User: A lysine on a loop, flanked by a helix and a strand, stands out at this site on kelch-like protein 10 from Pseudopipra pipra. I have a nanobody against it, numbered sequentially rather than by an antibody scheme.

Target, possibly one domain of the protein: MSGRNWSIANELRLEGTFCDVIIRVNGVEFKAHKLILSCQSTYFRTLFTSTDKMVYEIPGVSAEMMGLIIDYAYTETVPITEDNVESLLAAADQFGVKGIVNLCSEFLISRL

Starting nanobody: EVQLVESGGGLVQAGGSLRLSCVASGITIKNHLLAWYRQPPGNERDWVATIIQDNTNYADSVKGRFTVSRDNAKNTLYLQMNSLEPEDTATYYCWDNPVEIWGQGTLVTVSS

Computed backbone of the complex, before any changes:
Amino acid sequence: MSGRNWSIANELRLEGTFCDVIIRVNGVEFKAHKLILSCQSTYFRTLFTSTDKMVYEIPGVSAEMMGLIIDYAYTETVPITEDNVESLLAAADQFGVKGIVNLCSEFLISRL
Amino acid sequence: EVQLVESGGGLVQAGGSLRLSCVASGITIKNHLLAWYRQPPGNERDWVATIIQDNTNYADSVKGRFTVSRDNAKNTLYLQMNSLEPEDTATYYCWDNPVEIWGQGTLVTVSS
């Protein structure tokens, strides 16, 4: 169910089709769909239900980490490495993305 | 009228503490992404801390020394600043993300 719908949704995102929000981080812009980000992130769900804006400046995160968060929201996959796992876990916790938090935790446990 | 009003700034010696308040009127800040920024003399505004619901995040330079919190009943955002350093000297602003409104700022001066 979710995998097929996410694949099409991700293609639409990359085309900019039906996008209703721009996430801006340190001058880098990400076009996206509020519904999809809200389904995967409690942070974005709260943000988008409290106001209705086209562009949101998001503090306290790198554009690289934001890109990974958004990619996960559309694909439910994320590249986890020894180099990025701590930063990614911190960002996932910040944005309330339980799936990434769980994946990062599993990665760290597997490396004991 | 929608307003954010900061208070609690002042002159303090290095190692001291201050607590800043940001009182909101004309809006309800519950569930809003709220942030503290600071602008050192002659420099750009820098992000300090963010709070949304129970999730808090801090700039590396203040982590462990500053605590952001919110009292929804008083519609007030707080920044507890401990172990202050001269580099913390700045005008501190609160920011409400959904409305994109800033307070007027409160000056904190930390002397050596």

Advisor: That lysine is the target's K53. The site also includes helical Y43, T46, L47 and Q94, and a strand running through E57 to P59 in a loop. Every structure and binding outcome here is a computational prediction, not a measurement. Each trial is compared with the parent sequence, meaning the best design so far.

User: The first trial pairs N57Y with N97F. Binder N57 rests on target Q94, while binder N97 hydrogen-bonds to target K53 and E57. Is the variant a weaker or stronger predicted partner?

Advisor: Weaker, it appears, with no reliable pose. Phenylalanine cannot make asparagine's side-chain bond to the E57 backbone, which may matter, though either substitution could be responsible.

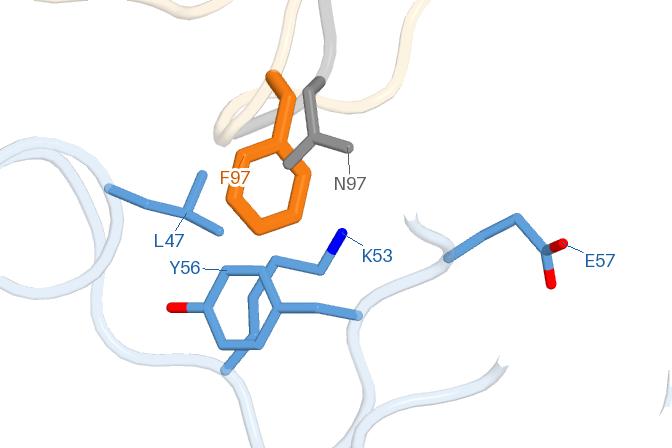
N97F, overlaid on the parent pose near target K53, Y56 and E57, with the old side chain gray, the new one orange and target residues blue. Dashes in these pictures mark polar contacts in a single prediction; the discussion ignores those that don't recur across predictions.

User: Binder L33, in CDR1, leans on target Y43, and binder N57 on target Q94. Indicate whether L33I with N57M raises, lowers or preserves binding.

Advisor: Lowers it, by prediction, and the placement becomes uncertain. Isoleucine branches nearer the backbone and methionine gives up a polar amide, but their effects cannot be separated.

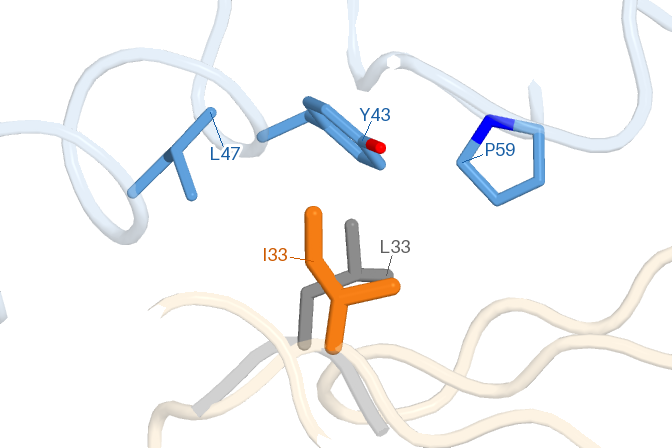
L33I beside target Y43, L47 and P59.

User: Binder E100, in CDR3, lies against target K53 and forms a salt bridge with it. Would E100N tighten or loosen the grip?

Advisor: Loosen it, in the model, which finds no dependable arrangement. Asparagine is shorter and neutral, so the lost charge pairing is the likely cause.

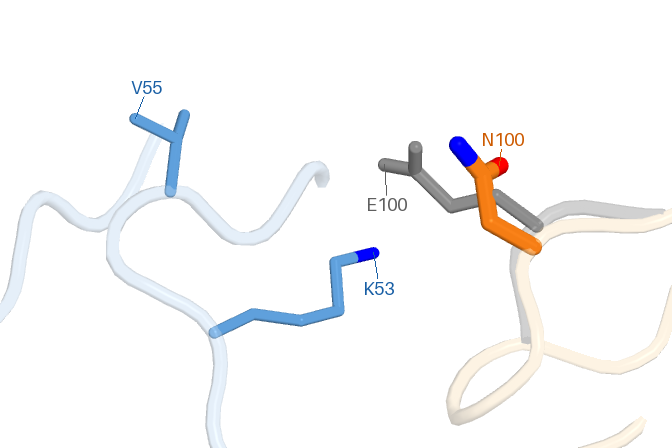
E100N superimposed on the parent pose, with target K53 and V55.

User: In CDR2, binder I52 sits against target Y43 and T46. Is I52L a weaker or stronger partner?

Advisor: Much stronger, the prediction says, and it becomes the parent sequence. Leucine keeps both contacts and adds target L47, although binder E100 stops packing against target K53. Moving the branch outward plausibly improves the fit against the helix.

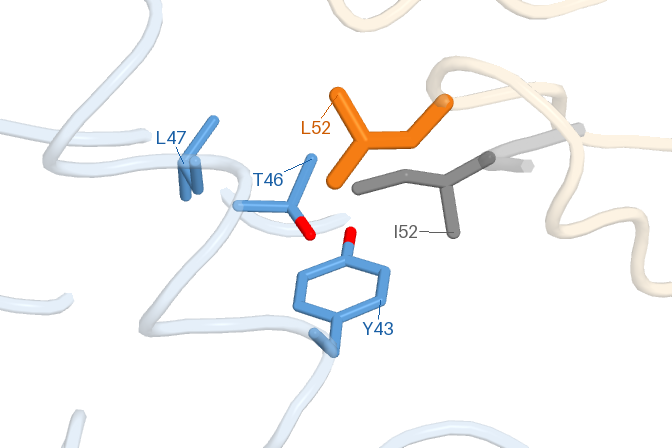
I52L with target Y43, T46 and L47.

User: Binder N55 now only grazes target Y43 and Q94. Does N55Y raise, lower or preserve binding?

Advisor: It lowers predicted binding. Yet the tyrosine hydrogen-bonds to target T42 and lies against T42, Y43, Q94 and G96, while binder N57 gains hydrogen bonds to target G60 and Q94. These added contacts do not explain the decline.

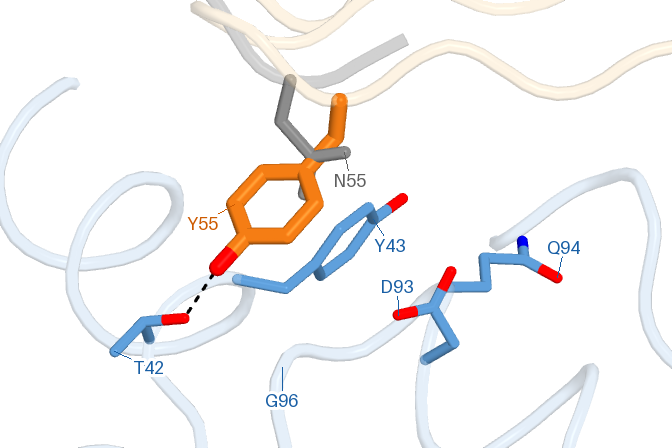
N55Y among target T42, Y43, Q94 and G96.

User: Binder L52 covers target Y43, T46 and L47. Would L52F tighten or loosen the hold?

Advisor: Loosen it greatly, as modelled, leaving no trustworthy pose. Phenylalanine is also hydrophobic, but its rigid ring is probably too bulky here.

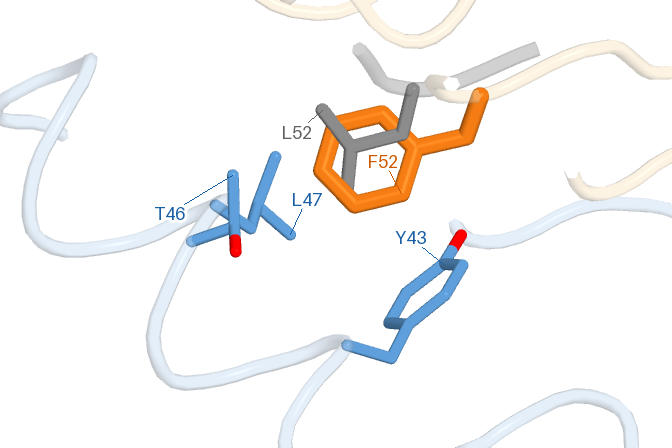
L52F next to target Y43, T46 and L47.

User: Take N57S with N97W, where binder N57 touches target Q94 and binder N97 bonds to target K53 and E57. Weaker or stronger?

Advisor: Far weaker, by computation, and the binder finds no clear position. Tryptophan may crowd the strand, or serine may be too short to reach Q94. The trial cannot distinguish these.

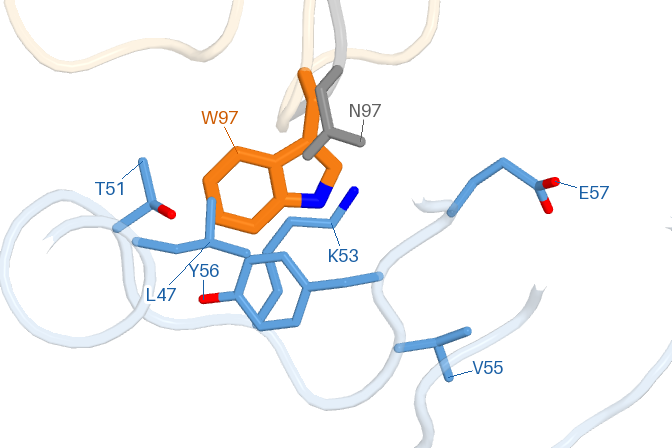
N97W placed on the parent pose near target K53, V55, Y56 and E57.

User: Binder L33 now rests on target L47, and binder Q53 touches target T46 and hydrogen-bonds to S50. Indicate what L33K with Q53H does to binding.

Advisor: Lowers it sharply, in the prediction, with no credible complex. Lysine brings charge to a nonpolar contact, and histidine may miss glutamine's hydrogen bond. Either could hurt.

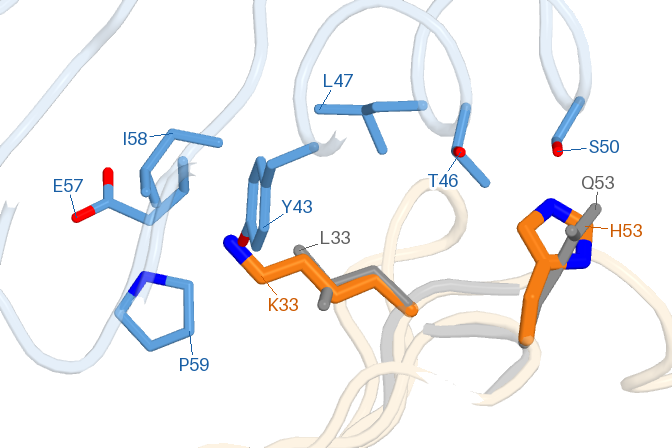
L33K and Q53H overlaid on the parent pose, with target T46, L47 and S50.

User: Would L33G alone, at that same contact with target L47, tighten or loosen the grip?

Advisor: The modelled grip loosens greatly and the pose is unresolved. Glycine removes the side chain and frees the backbone, suggesting that leucine supplies needed packing or steadies CDR1.

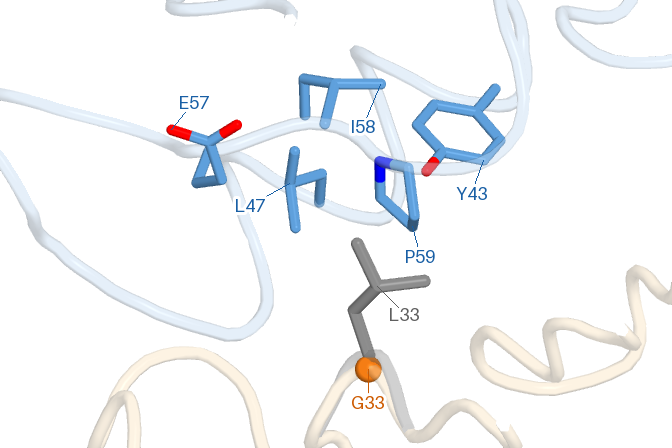
L33G set on the parent pose near target Y43, L47 and P59.

User: Binder T50 brushes target Y43 and P59, and binder N57 meets target Q94. Does T50M with N57K make a weaker or stronger partner?

Advisor: A much weaker one, it appears from a prediction that cannot place the binder reliably. Both side chains grow longer, so crowding is possible, but neither is tested alone.

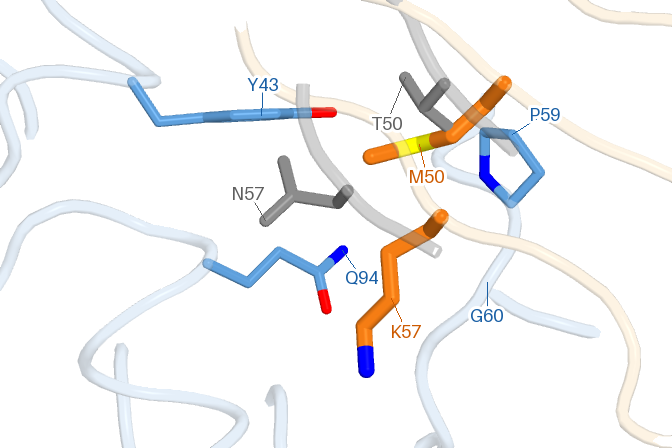
T50M and N57K with target Y43, P59, G60 and Q94.

User: Binder P98 touches target T51, and its backbone hydrogen-bonds to target K53. Does P98Y raise, lower or preserve binding?

Advisor: It raises predicted binding and joins the parent sequence. Tyrosine retains both interactions and also lies against K53. An aromatic face suits lysine's long hydrocarbon stem, which may account for the gain.

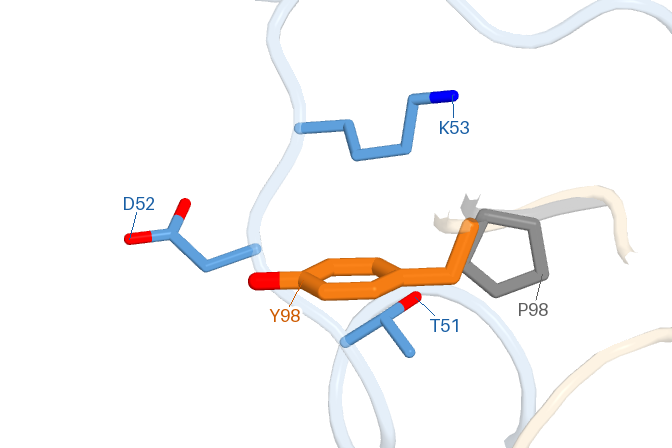
P98Y beside target T51, D52 and K53.

User: Next comes T56I with N97E. Binder T56 has no lasting target contact, while binder N97 bonds to target K53 and E57. Tighter or looser?

Advisor: Tighter, as computed, and both are carried forward. Binder I56 still makes no lasting contact. Glutamate keeps the hydrogen bonds, lies against target K53, Y56 and E57, and adds a salt bridge to K53. That makes it the likelier contributor, though no variant isolates it.

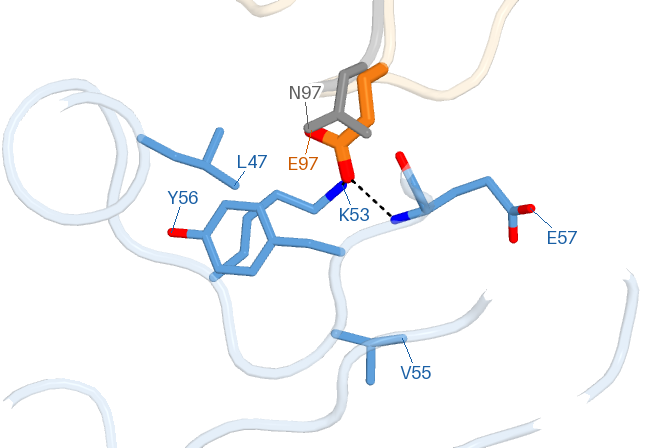
N97E with target K53, V55, Y56 and E57.

User: Back at binder L52, over target Y43, T46 and L47, is L52Y a weaker or stronger partner?

Advisor: Far weaker, in the model, with no settled pose. Like phenylalanine, tyrosine probably overfills the space, and its hydroxyl offers no apparent rescue.

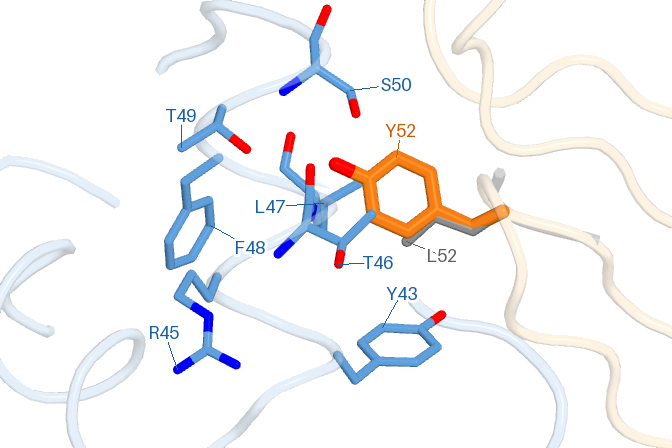
L52Y superimposed on the parent pose near target Y43, T46, L47 and S50.

User: Binder E97 pairs with target K53 and lies along Y56 and E57. Indicate whether E97Y raises, lowers or preserves binding.

Advisor: Lowers it steeply, by prediction, and no convincing complex forms. Tyrosine removes the charge and adds bulk. Together with the earlier paired trials, this suggests that the position suits a slim polar side chain over a ring.

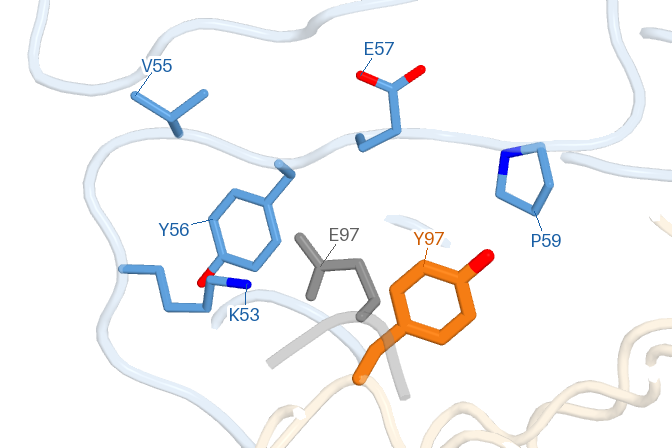
E97Y near target K53, Y56, E57 and P59.

User: Binder W95 lies across target E57 and P59. Would W95F tighten or loosen the grip?

Advisor: Loosen it considerably, as modelled, with the placement left in doubt. Aromatic rings pack well on proline, but the smaller ring may be unable to span both residues.

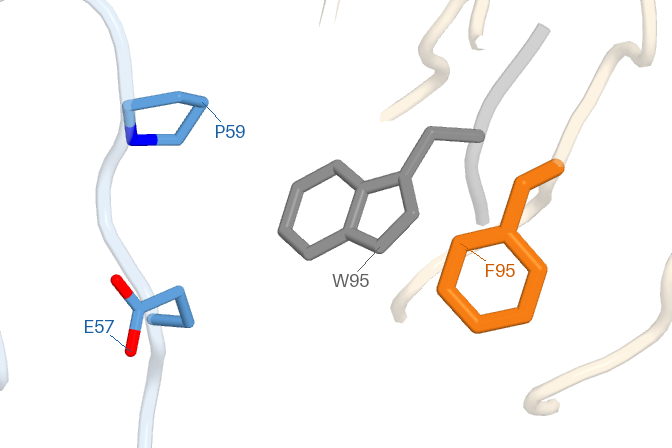
W95F beside target E57 and P59.

User: Binder H32 just skims target T51, and binder L52 covers target Y43, T46 and L47. Is H32F with L52A weaker or stronger?

Advisor: Much weaker, the prediction says, and the pose shifts. Phenylalanine finds no stable contact, and alanine keeps only T46. Binder L33 gains target Y43 and binder Y37 gains target P59, but binder N31 leaves target S50 and binder W47 leaves target P59 and G60. Alanine may be too small to hold the helix, although H32F could contribute.

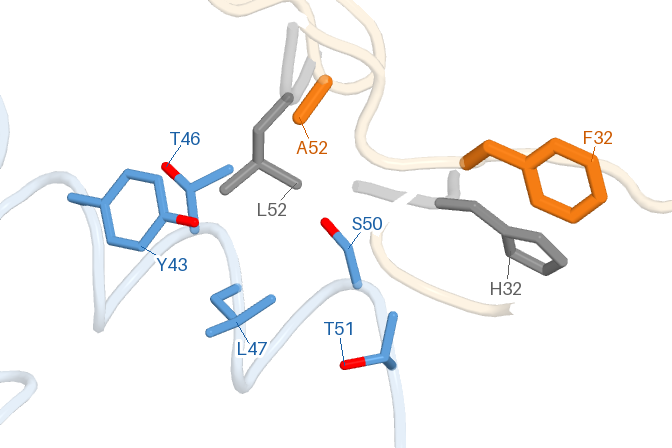
L52A and H32F with target Y43, T46, L47 and T51.

User: What about L52I at that same patch of target Y43, T46 and L47? Does it raise, lower or preserve binding?

Advisor: It roughly preserves predicted binding, so the parent sequence stays. Isoleucine touches T46 and L47, while binder L33 picks up Y43. Leucine's large earlier advantage does not recur, perhaps because the substitutions made since then support the pose.

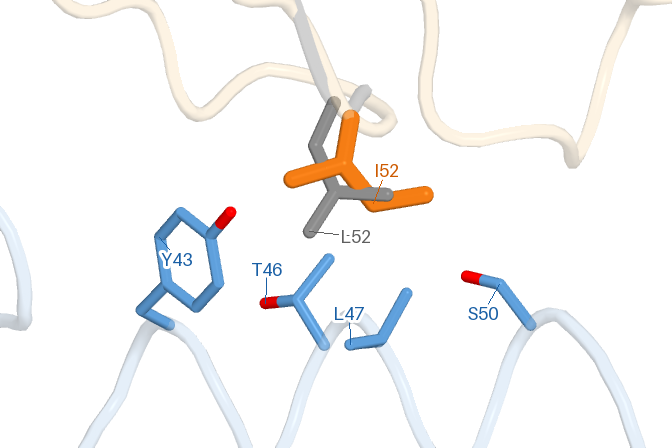
L52I against target Y43, T46 and L47.

User: Binder N55 makes only glancing contact with target Y43 and Q94. Would N55V tighten or loosen the hold?

Advisor: Neither, likely, on the model's evidence, and it is not kept. Valine has no persistent target contact, and binder T50 loses its contact with target P59. This position seems peripheral, tolerating a small replacement better than tyrosine.

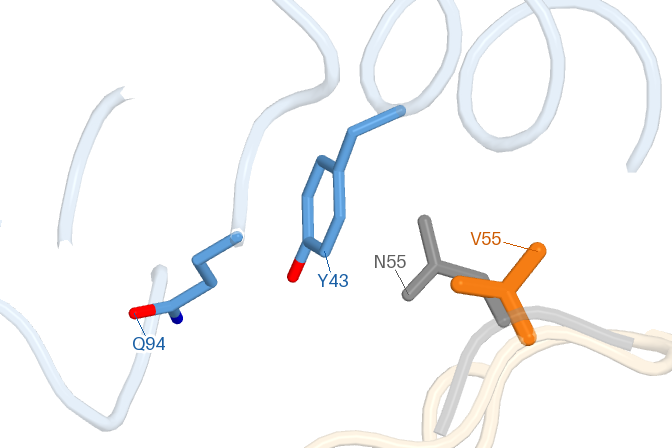
N55V near target Y43 and Q94.

User: Binder L33 rests on target L47, and binder Y98 lies on target T51 and K53, with a backbone bond to K53. Is L33M with Y98W a weaker or stronger partner?

Advisor: Far weaker, by computation, with no dependable pose. Flexible methionine may fit less snugly, or tryptophan may be too large beside the loop. The cause remains open.

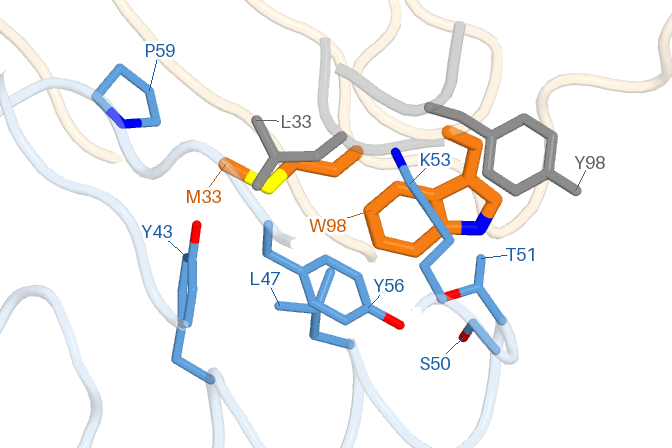
Y98W and L33M with target L47, T51 and K53.

User: Which design comes out best overall?

Advisor: The one carrying I52L, T56I, N97E and P98Y. It is predicted to bind far better than the starting nanobody, and its interface is modelled with confidence.

Its sequence: EVQLVESGGGLVQAGGSLRLSCVASGITIKNHLLAWYRQPPGNERDWVATILQDNINYADSVKGRFTVSRDNAKNTLYLQMNSLEPEDTATYYCWDEYVEIWGQGTLVTVSS

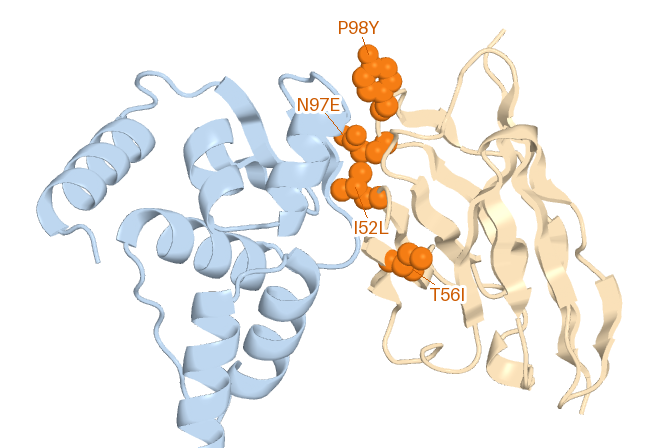
The whole final complex, with the target pale blue, the binder pale orange and the side chains changed from the start as orange spheres.

User: What does this target want from a binder?

Advisor: Around target K53, the predictions favor acidic side chains at binder positions 97 and 100, with tyrosine at 98 lying along the lysine. Position 97 also hydrogen-bonds to the backbone of target E57.

On the helix bearing target Y43, T46 and L47, they favor medium-sized aliphatic residues: leucine at binder 33, and leucine or, in the final background, isoleucine at 52. Binder Q53 adds a hydrogen bond to target S50. Around target P59, the favored design offers broad aromatic surfaces, with binder W95 spanning target E57 and P59 and framework W47 covering P59 and G60. Binder N57 stays against target Q94, though its replacements all come paired, so its own importance is uncertain.

The predictions disfavor rings at binder 52 and 97, tyrosine at 55, glycine at 33, a smaller ring at 95 and neutral asparagine at 100. Matching side-chain size and charge to each patch appears to matter more than simply adding contacts.